# Side-chain changes in a nanobody against a Bacillus MinD family ATPase domain protein

The target is a MinD family ATPase domain protein from Bacillus, and the sequence used here may represent one domain of it. The binding site combines helices, strands and loops. The binder is a 124-residue nanobody, with three variable loops (CDR1, CDR2 and CDR3) on a supporting framework.

Target sequence: MEYTTTCNLELSERFDYVTIDLEKQFFCIDVVNLQSNTAVLKISINLEKDETMVEGNIIQYDTLYIDTLLQGLKCIAQTCIDRNLRNQEELFAFLEEN

Starting binder sequence: DVQLVESGGGLVQPGGSLRLSCAASGFTFSYRGMSWFRQAPGKEREFIGAISGYSGKIYYAVSEKGRFTISRDNSKNTLYLQMNSLRPEDTAVYYCAAGYPLRVGRSAEDYKYWGQGTLVTVSS

Structure prediction before any mutation:
């Protein structure tokens, strides 16, 4: 049976760092589907306590993809701490320049 | 300065294979979604596929039909496109594109930086 895969184009994504709290080392990120413009995953990261929480329909994601995504999001969160980026606009500007 | 330089294009016979490379510099490669597009003469630029910088998730155009494989090597700042079972209708200029931060998508508007392109000609 031949499929047109449903993960093409429908899972195009944007990462919105909706909470950046440098004092608590706490971050909330929305994974937004670009077609629907709605959050499909909501992720919280506490770098100080090394804790993460993922909310949403994670069944459509392979465990390896979730782990890789969390590593990338933590790396960006650590960059916010290292570079004192306090909100999404500062983060975006930094990433644009680098 | 940001640069994307495609290479690996050329003349190939129908049924053949070709591997394109895109060397990136001037930005942190792992922060950006990367994509391949192509444009045949007289046609609109066509999305081939993309790979997210954050999740590594790969997105392909529906029409691709499994002949093309996208990959990236963050240690070499290089994006790849492996093309198999090439057909004359695959003849086009192939473009590498790098996305705006924190997103990856199917539309040209999702991409900030573009390479100059590499020509692939599939002909007997």
């Amino acid at each position: 049976m031949e499929y047109t895969t449903t993960c093409n184009l429908e899972l195009s994504e944007r990462f919105d760092y909706v909470t950046i709290d440098l004092e608590k080392q706490f971050f909330c990120i929305d994974v937004v589907n670009l077609q629907s413009n709605t959050a499909v995953l909501k992720i919280s990261i506490n770098l100080e306590k090394d804790e993460t929480m993922v909310e949403g329909n994670i069944i459509q994601y392979d465990t390896l993809y979730i782990d890789t995504l969390l590593q990338g999001l933590k790396c960006i969160a650590q960059t916010c701490i290292d570079r004192n980026l306090r909100n999404q606009e500062e983060l975006f500007a930094f990433l644009e320049e680098n | 300065d940001v640069q994307l330089v495609e290479s690996g294009g050329g003349l190939v016979q129908p049924g053949g294979s070709l591997r394109l490379s895109c060397a990136a510099s001037g930005f942190t490669f792992s922060y950006r979604g990367m994509s391949w597009f192509r444009q045949a003469p007289g046609k609109e630029r066509e999305f081939i596929g993309a790979i997210s910088g954050y999740s590594g998730k790969i997105y392909y155009a529906v029409s691709e039909k499994g002949r093309f494989t996208i990959s990236r090597d963050n240690s070499k700042n290089t994006l790849y496109l492996q093309m198999n079972s090439l057909r004359p209708e695959d003849t086009a200029v192939y473009y590498c594109a790098a996305g705006y931060p924190l997103r990856v998508g199917r539309s040209a508007e999702d991409y900030k930086y573009w390479g100059q392109g590499t020509l692939v000609t599939v002909s007997s």

Residues are numbered sequentially along each chain, without an antibody numbering scheme. All structures and binding outcomes here are computed predictions, not measurements. Each variant is compared with its parent, the best design up to that point.

1. What happens when binder Lys57, in CDR2, changes to Gly? Result: The variant ranks better and becomes the parent. Lysine only grazes target Cys7, Leu11 and Tyr61, and glycine has similarly faint contact with target Thr5 and Thr68. Next door, however, binder Ile58 gains a backbone hydrogen bond with target Thr5, and binder Tyr59 trades target Leu11 for Leu9 and Tyr65. Glycine's flexibility may help these neighbors settle against the target.

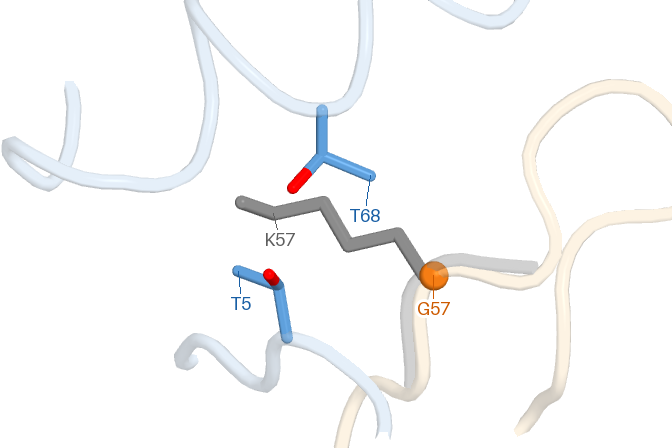
Lys57 to Gly near target Thr5 and Thr68, with the old binder laid onto the new pose (old side chain gray, new orange, target residues blue). In every panel, a dashed line is a polar contact in that particular model; some don't hold up in repeat predictions, and the text doesn't count them.

2. How does Phe27 to Tyr, in the binder's CDR1, fare? Result: It scores below the parent, so Phe27 stays. Phenylalanine has no consistent target contact, whereas tyrosine rests against target Glu97 and Asn98. Meanwhile, binder Thr28 loses its packing with Asn98, and the backbone bond from binder Ile58 to target Thr5 disappears. The added contacts may come at the expense of more useful ones.

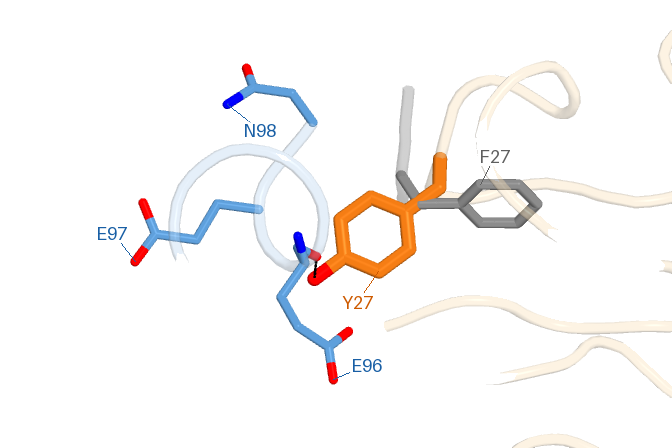
Phe27 to Tyr, with target Glu96, Glu97 and Asn98.

3. What is the effect of Tyr31 to Asn in CDR1? Result: The variant is inferior by the score and is set aside. The tyrosine ring lies against target Phe94 and Leu95, while asparagine makes no lasting contact. Binder Arg32 also loses its salt bridge to target Glu96. A short polar side chain probably cannot cover this hydrophobic stretch of helix.

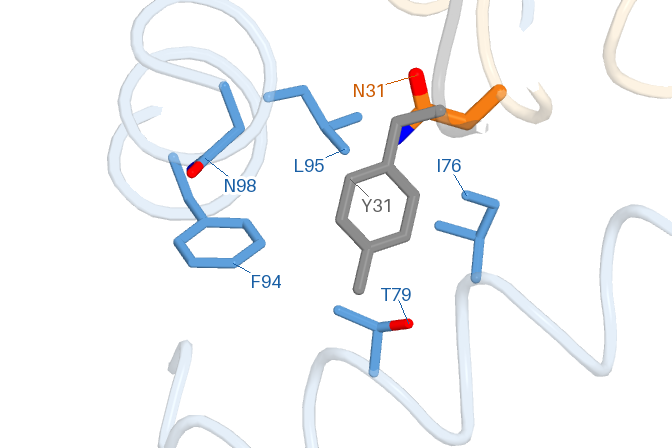
Tyr31 to Asn, with target Ile76, Thr79, Phe94, Leu95 and Asn98.

4. How does Ser55 to Gly, in CDR2, compare with the parent? Result: It scores above the parent and is carried forward with Gly57. Serine packs against target Thr68, while glycine only brushes target Met1, Tyr3, Gln71 and Cys75. Binder Ile51 and Ile58 now pack against target Tyr3, and binder Ser52 gains a backbone hydrogen bond to it. The benefit may therefore arise indirectly, in the surrounding loop.

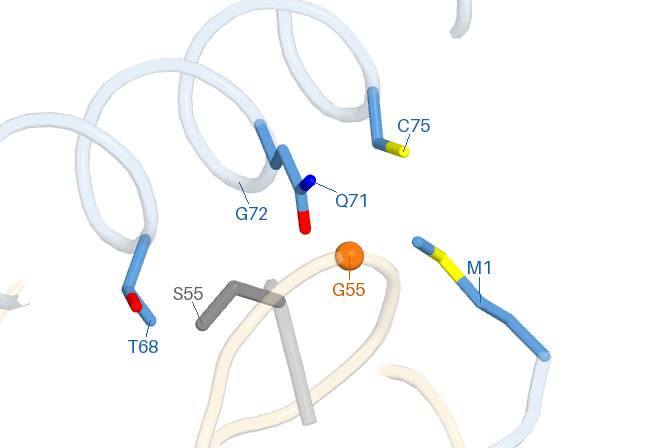
Ser55 to Gly, with target Met1, Thr68, Gln71, Gly72 and Cys75.

5. What follows from Leu102 to Asp in CDR3? Result: The change is predicted to destabilize the complex greatly and is dropped. Leucine sits among target Tyr17, Ile76, Leu91, Phe92 and Leu95. Aspartate keeps the backbone hydrogen bond with target Phe15 but packs only against Phe92, and the binder shifts position. Placing a charge in this hydrophobic pocket is likely costly, because the carboxylate gives up water with little in return.

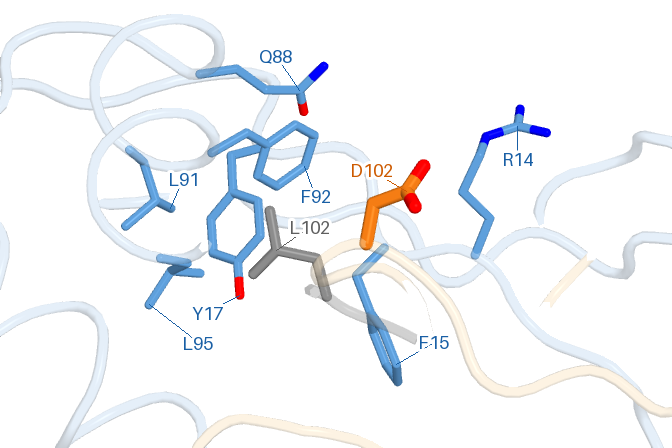
Leu102 to Asp, with target Phe15, Tyr17, Leu91, Phe92 and Leu95.

6. Where does Arg103 to Phe, in CDR3, rank? Result: It ranks worse, and Arg103 is retained. Arginine contacts target Leu34, and phenylalanine contacts both Leu34 and target Arg14. The binder shifts, however, separating its Phe47 from target Leu9 and its Ile51 from target Tyr3. The extra local packing apparently does not offset the disturbance elsewhere.

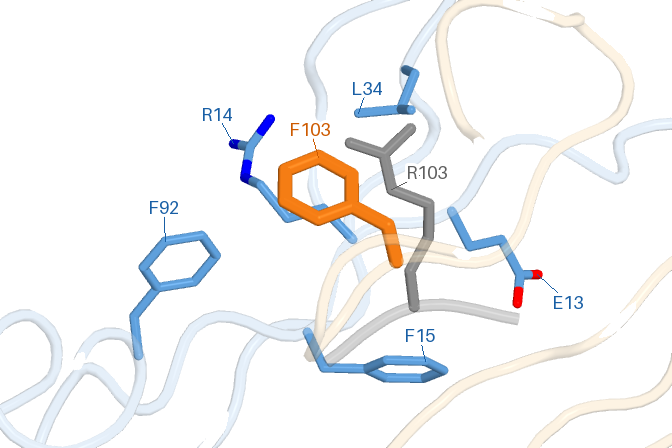
Arg103 to Phe, with target Glu13, Arg14, Phe15, Leu34 and Phe92.

7. What does Arg32 to Tyr do in CDR1? Result: The variant scores far below the parent and is discarded. Arginine forms a salt bridge with target Glu96 and a hydrogen bond to its backbone. With tyrosine, the binder cannot be placed reliably, so its contacts are unknown. Losing the positive partner for Glu96 is a plausible cause.

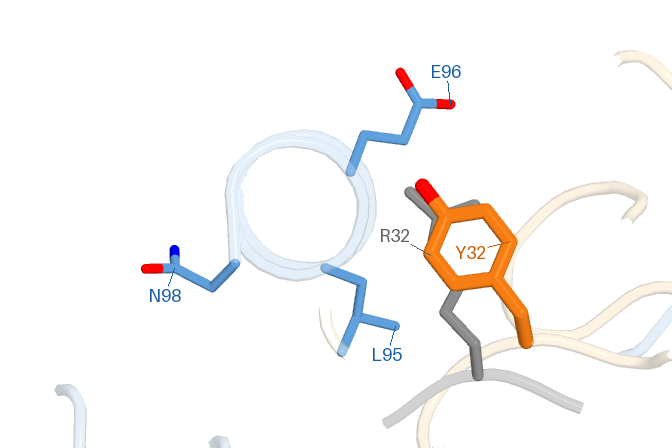
Arg32 to Tyr, with target Leu95, Glu96 and Asn98.

8. How does Gly55 to Tyr, in CDR2, fare? Result: It ranks about level with the parent, which keeps Gly55. Both residues make only glancing contact with target Met1, Gln71 and Cys75. Binder Ile51 and Ser52 lose their contacts with target Tyr3, while binder Thr28 gains hydrogen bonds with target Asn98. Since a large ring is tolerated, small size alone cannot explain glycine's advantage over serine.

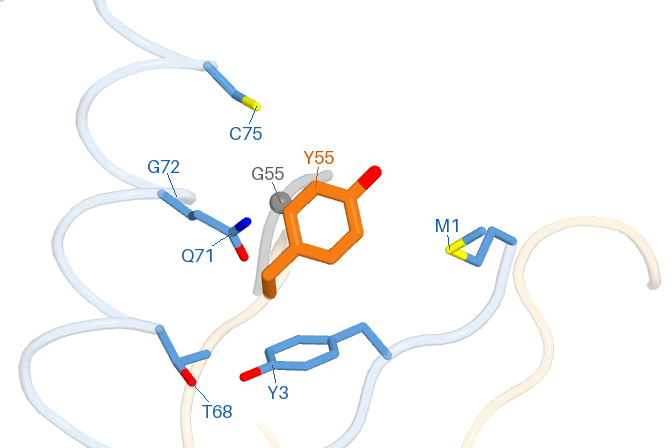
Gly55 to Tyr, with target Met1, Tyr3, Gln71, Gly72 and Cys75.

9. What happens with Leu102 to Phe in CDR3? Result: This variant is far inferior by the score, so Leu102 stays. Leucine occupies the pocket lined by target Tyr17, Ile76, Leu91, Phe92 and Leu95, but phenylalanine yields no dependable model of the complex. Taken with the aspartate variant, this suggests that the pocket selects for shape as well as hydrophobicity, and a rigid ring may not fit.

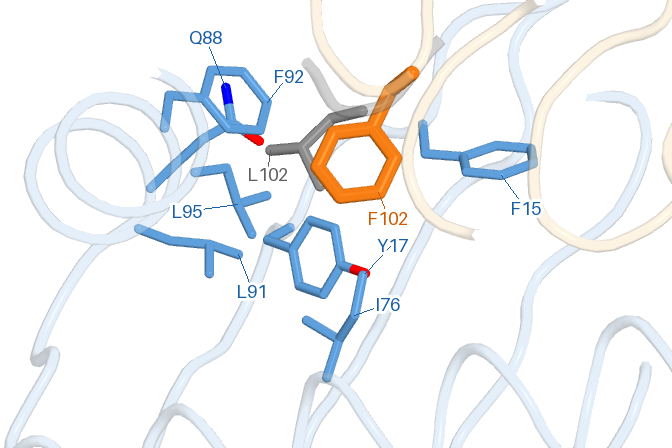
Leu102 to Phe, with target Phe15, Tyr17, Ile76, Leu91, Phe92 and Leu95.

10. What is the effect of Asp110 to Thr in CDR3? Result: The ranking is essentially unchanged, and the parent stands. Aspartate hydrogen-bonds to target Ser12, whereas threonine only skims Ser12 and target Leu34. Binder Ser107 picks up hydrogen bonds to Ser12, and binder Glu109 packs against Leu34. These neighbors may compensate for the missing bond.

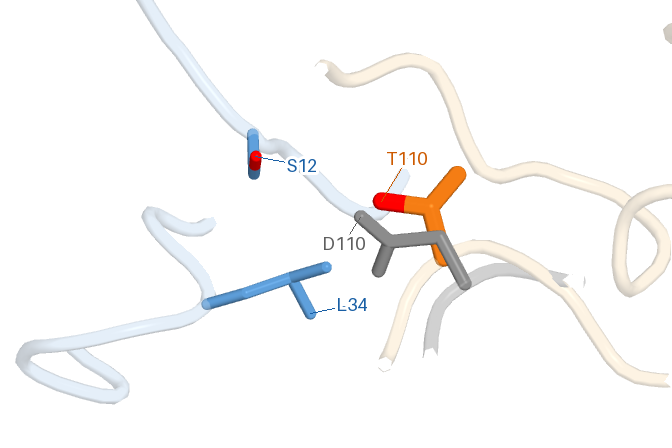
Asp110 to Thr, with target Ser12 and Leu34.

11. Where does Tyr31 to Trp, in CDR1, rank? Result: It scores about the same as the parent and is not adopted. In this parent, tyrosine lies against target Phe94 and Asn98. Tryptophan keeps both and adds target Thr79 and Leu95. Given the asparagine variant, an aromatic ring appears useful here, but enlarging it brings no clear predicted gain.

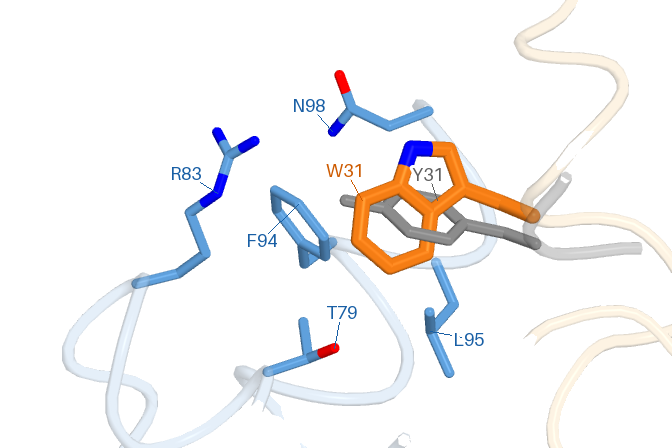
Tyr31 to Trp, with target Thr79, Arg83, Phe94, Leu95 and Asn98.

12. What do Leu102 to Asp and Arg106 to Tyr do together in CDR3? Result: The pair ranks far worse, and neither change is kept. In the parent, Leu102 fills the hydrophobic pocket, while Arg106 lies along target Leu9 and Glu10 and hydrogen-bonds with target Leu9 and Ser12. The variant's binding arrangement is too uncertain to describe. Asp102 is already very unfavorable alone, so the effect of Tyr106 remains unclear.

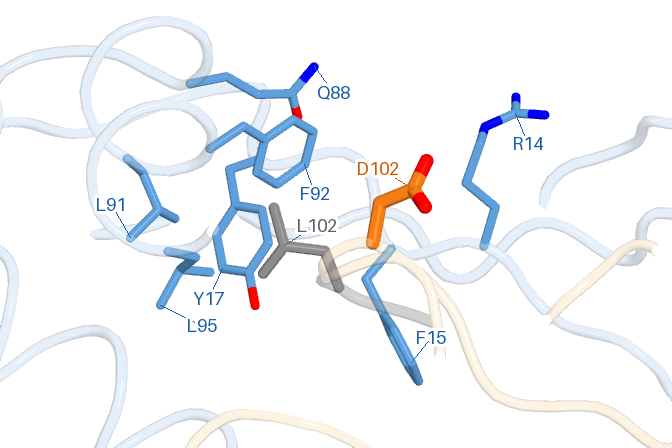
Leu102 to Asp in the paired variant, with target Phe15, Tyr17, Leu91, Phe92 and Leu95.

13. How does Lys112 to Tyr, in CDR3, compare with the parent? Result: It is predicted to destabilize the complex substantially, and Lys112 remains. Lysine packs against target Glu96 and forms a salt bridge with it, while tyrosine finds no regular partner. Binder Arg32 loses its own salt bridge to Glu96 too. As at position 32, the outcome suggests that this glutamate needs positive charge nearby.

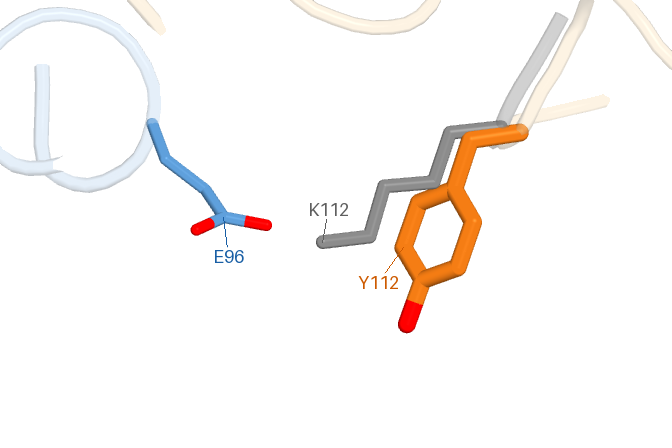
Lys112 to Tyr, with target Glu96.

14. What follows from Arg103 to Gln in CDR3? Result: The variant scores below the parent and is left behind. Glutamine packs against target Arg14 in place of arginine's partner, target Leu34. In CDR2, binder Ile51 and Ser52 lose target Tyr3, and binder Ile58 loses its backbone bond with target Cys7. Both a polar and an aromatic replacement disturb distant contacts, so arginine may help set the binder's overall fit.

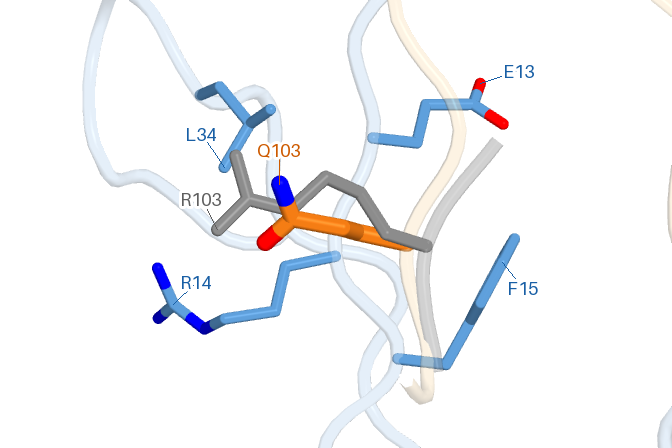
Arg103 to Gln, with target Glu13, Arg14, Phe15 and Leu34.

15. What does Gly53 to Val do in CDR2? Result: Valine is inferior by the score, so Gly53 is kept. Glycine lightly touches target Tyr3, and valine has no sustained contact. The binder moves, losing its Arg32 hydrogen bond to the backbone of target Glu96 and its Phe47 packing with target Leu9. A branched side chain may be incompatible with the loop shape that glycine allows.

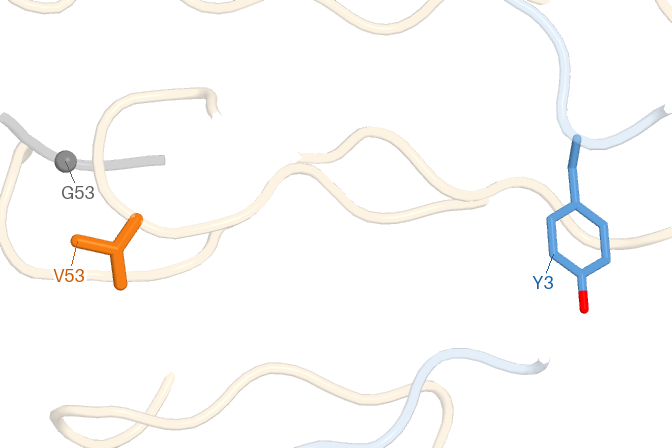
Gly53 to Val, with target Tyr3.

16. How does Asp110 to Ser, in CDR3, fare? Result: It ranks far worse, and Asp110 stays. Serine loses the hydrogen bond to target Ser12 and only grazes target Leu34. Binder Phe47 also loses target Leu9, and binder Ile51 and Ser52 lose target Tyr3. The replacement bonds from binder Ser107 seen with threonine do not appear. That may matter, though the contacts do not fully explain so large a difference between similar residues.

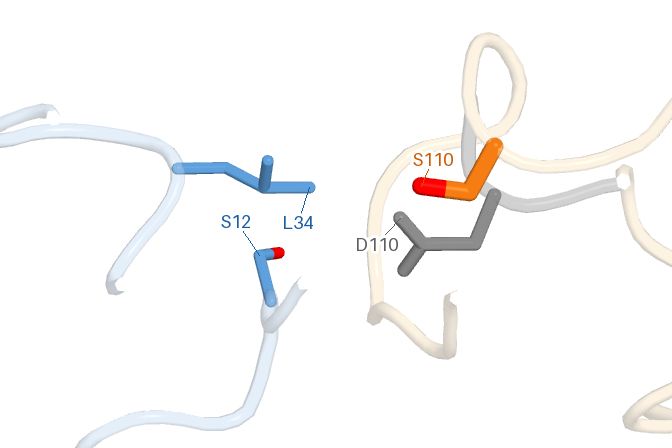
Asp110 to Ser, with target Ser12 and Leu34.

17. What is the combined effect of Ile58 to Thr in CDR2 and Arg103 to Gln in CDR3? Result: The variant scores below the parent, and both changes are dropped. Isoleucine packs against target Tyr3 and pairs its backbone with target Thr5 and Cys7, but threonine maintains none of this. Position 103 again exchanges target Leu34 for Arg14. Because Gln103 ranks worse by itself, the decline cannot be assigned to Thr58.

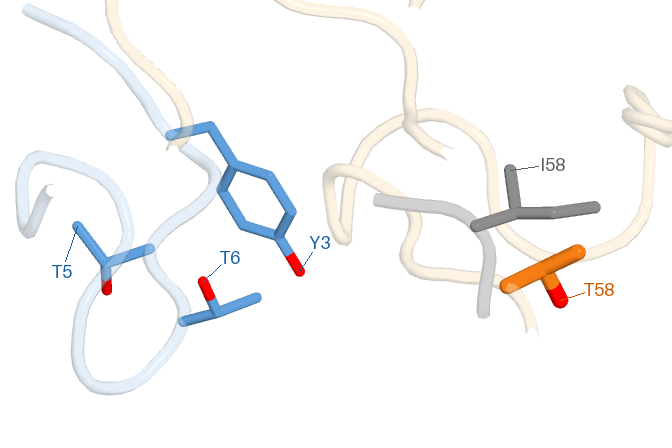
Ile58 to Thr, with target Tyr3, Thr5 and Thr6.

18. What is the combined effect of Ile58 to Lys in CDR2 and Arg106 to Phe in CDR3? Result: The variant is superior by the score and becomes the parent. Lys58 preserves the backbone bonds with target Thr5 and Cys7, while its packing moves from target Tyr3 to Thr4 and Thr6. Phe106 gives up arginine's hydrogen bond to target Leu9, still contacts target Leu9, Glu10 and Ser12, and adds packing and a backbone bond with target Leu11. Binder Val104 also reaches target Tyr65. The ring plausibly suits the leucines of this target loop, but this comparison alone cannot separate the changes.

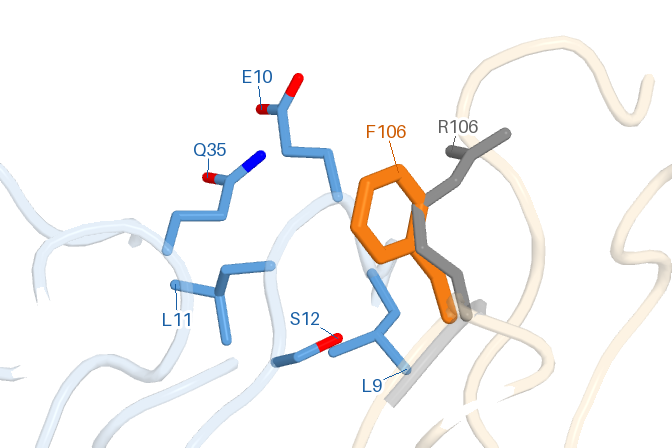
Arg106 to Phe, with target Leu9, Glu10, Leu11, Ser12 and Gln35.

19. What happens with Phe106 to Arg in CDR3, leaving Lys58 in place? Result: The variant scores far below the parent, so Phe106 is retained. Arginine packs against target Glu10 and hydrogen-bonds to the backbone of target Leu9, but lacks the ring's packing with target Leu9 and Leu11 and the bonds with target Leu11 and Ser12. Binder Val104 also loses target Tyr65. This isolates phenylalanine as important when Lys58 is present, probably through its fit against the loop, and offers no evidence that Lys58 helps alone.

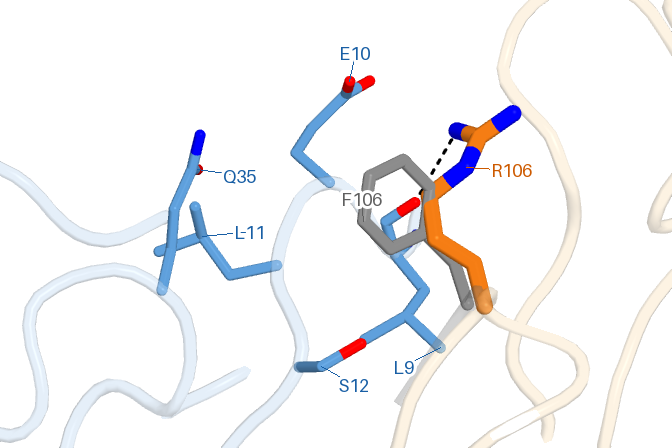
Phe106 to Arg, with target Leu9, Glu10, Leu11, Ser12 and Gln35.

The best design overall is variant 18, which ranks far better than the starting binder and has a confidently predicted interface. It carries Ser55 to Gly, Lys57 to Gly, Ile58 to Lys and Arg106 to Phe.

Final binder sequence: DVQLVESGGGLVQPGGSLRLSCAASGFTFSYRGMSWFRQAPGKEREFIGAISGYGGGKYYAVSEKGRFTISRDNSKNTLYLQMNSLRPEDTAVYYCAAGYPLRVGFSAEDYKYWGQGTLVTVSS

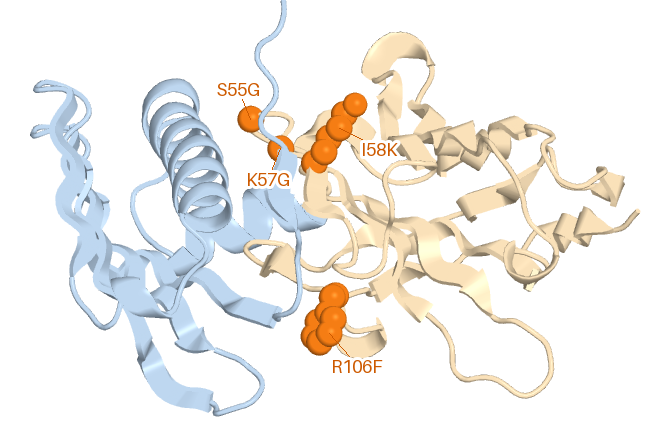
The whole final complex, with the target pale blue, the binder pale orange and side chains that differ from the start as orange spheres.

Against this target, the predictions favor a CDR3 that combines well-fitted hydrophobic side chains with backbone pairing. Binder Leu102 fills the pocket around target Tyr17, Ile76, Leu91 and Leu95, and binder Phe106 covers target Leu9 through Leu11. The backbones of binder residues 102, 104 and 106 bond with target Phe15, Glu13 and Leu11, respectively. The predictions also favor positive side chains at binder positions 32 and 112, facing target Glu96, and an aromatic ring at position 31, against target Phe94. Arginine is the preferred residue among those tried at 103, while 110 accepts aspartate or threonine.

In CDR2, the favored pattern is glycine at 53 and 57, with glycine or tyrosine at 55. Binder residues 58 and 60 pair their backbones with target Thr5, Cys7 and Leu9. Binder Tyr54 and Tyr59 pack against the target's helices, although no variant tests them.

The changes to avoid most, according to the predictions, are aspartate or phenylalanine at binder position 102, tyrosine in place of either partner of target Glu96, serine at 110, and arginine at 106 alongside Lys58. Tyrosine at 27, asparagine at 31, valine at 53, and phenylalanine or glutamine at 103 carry smaller but clear predicted costs.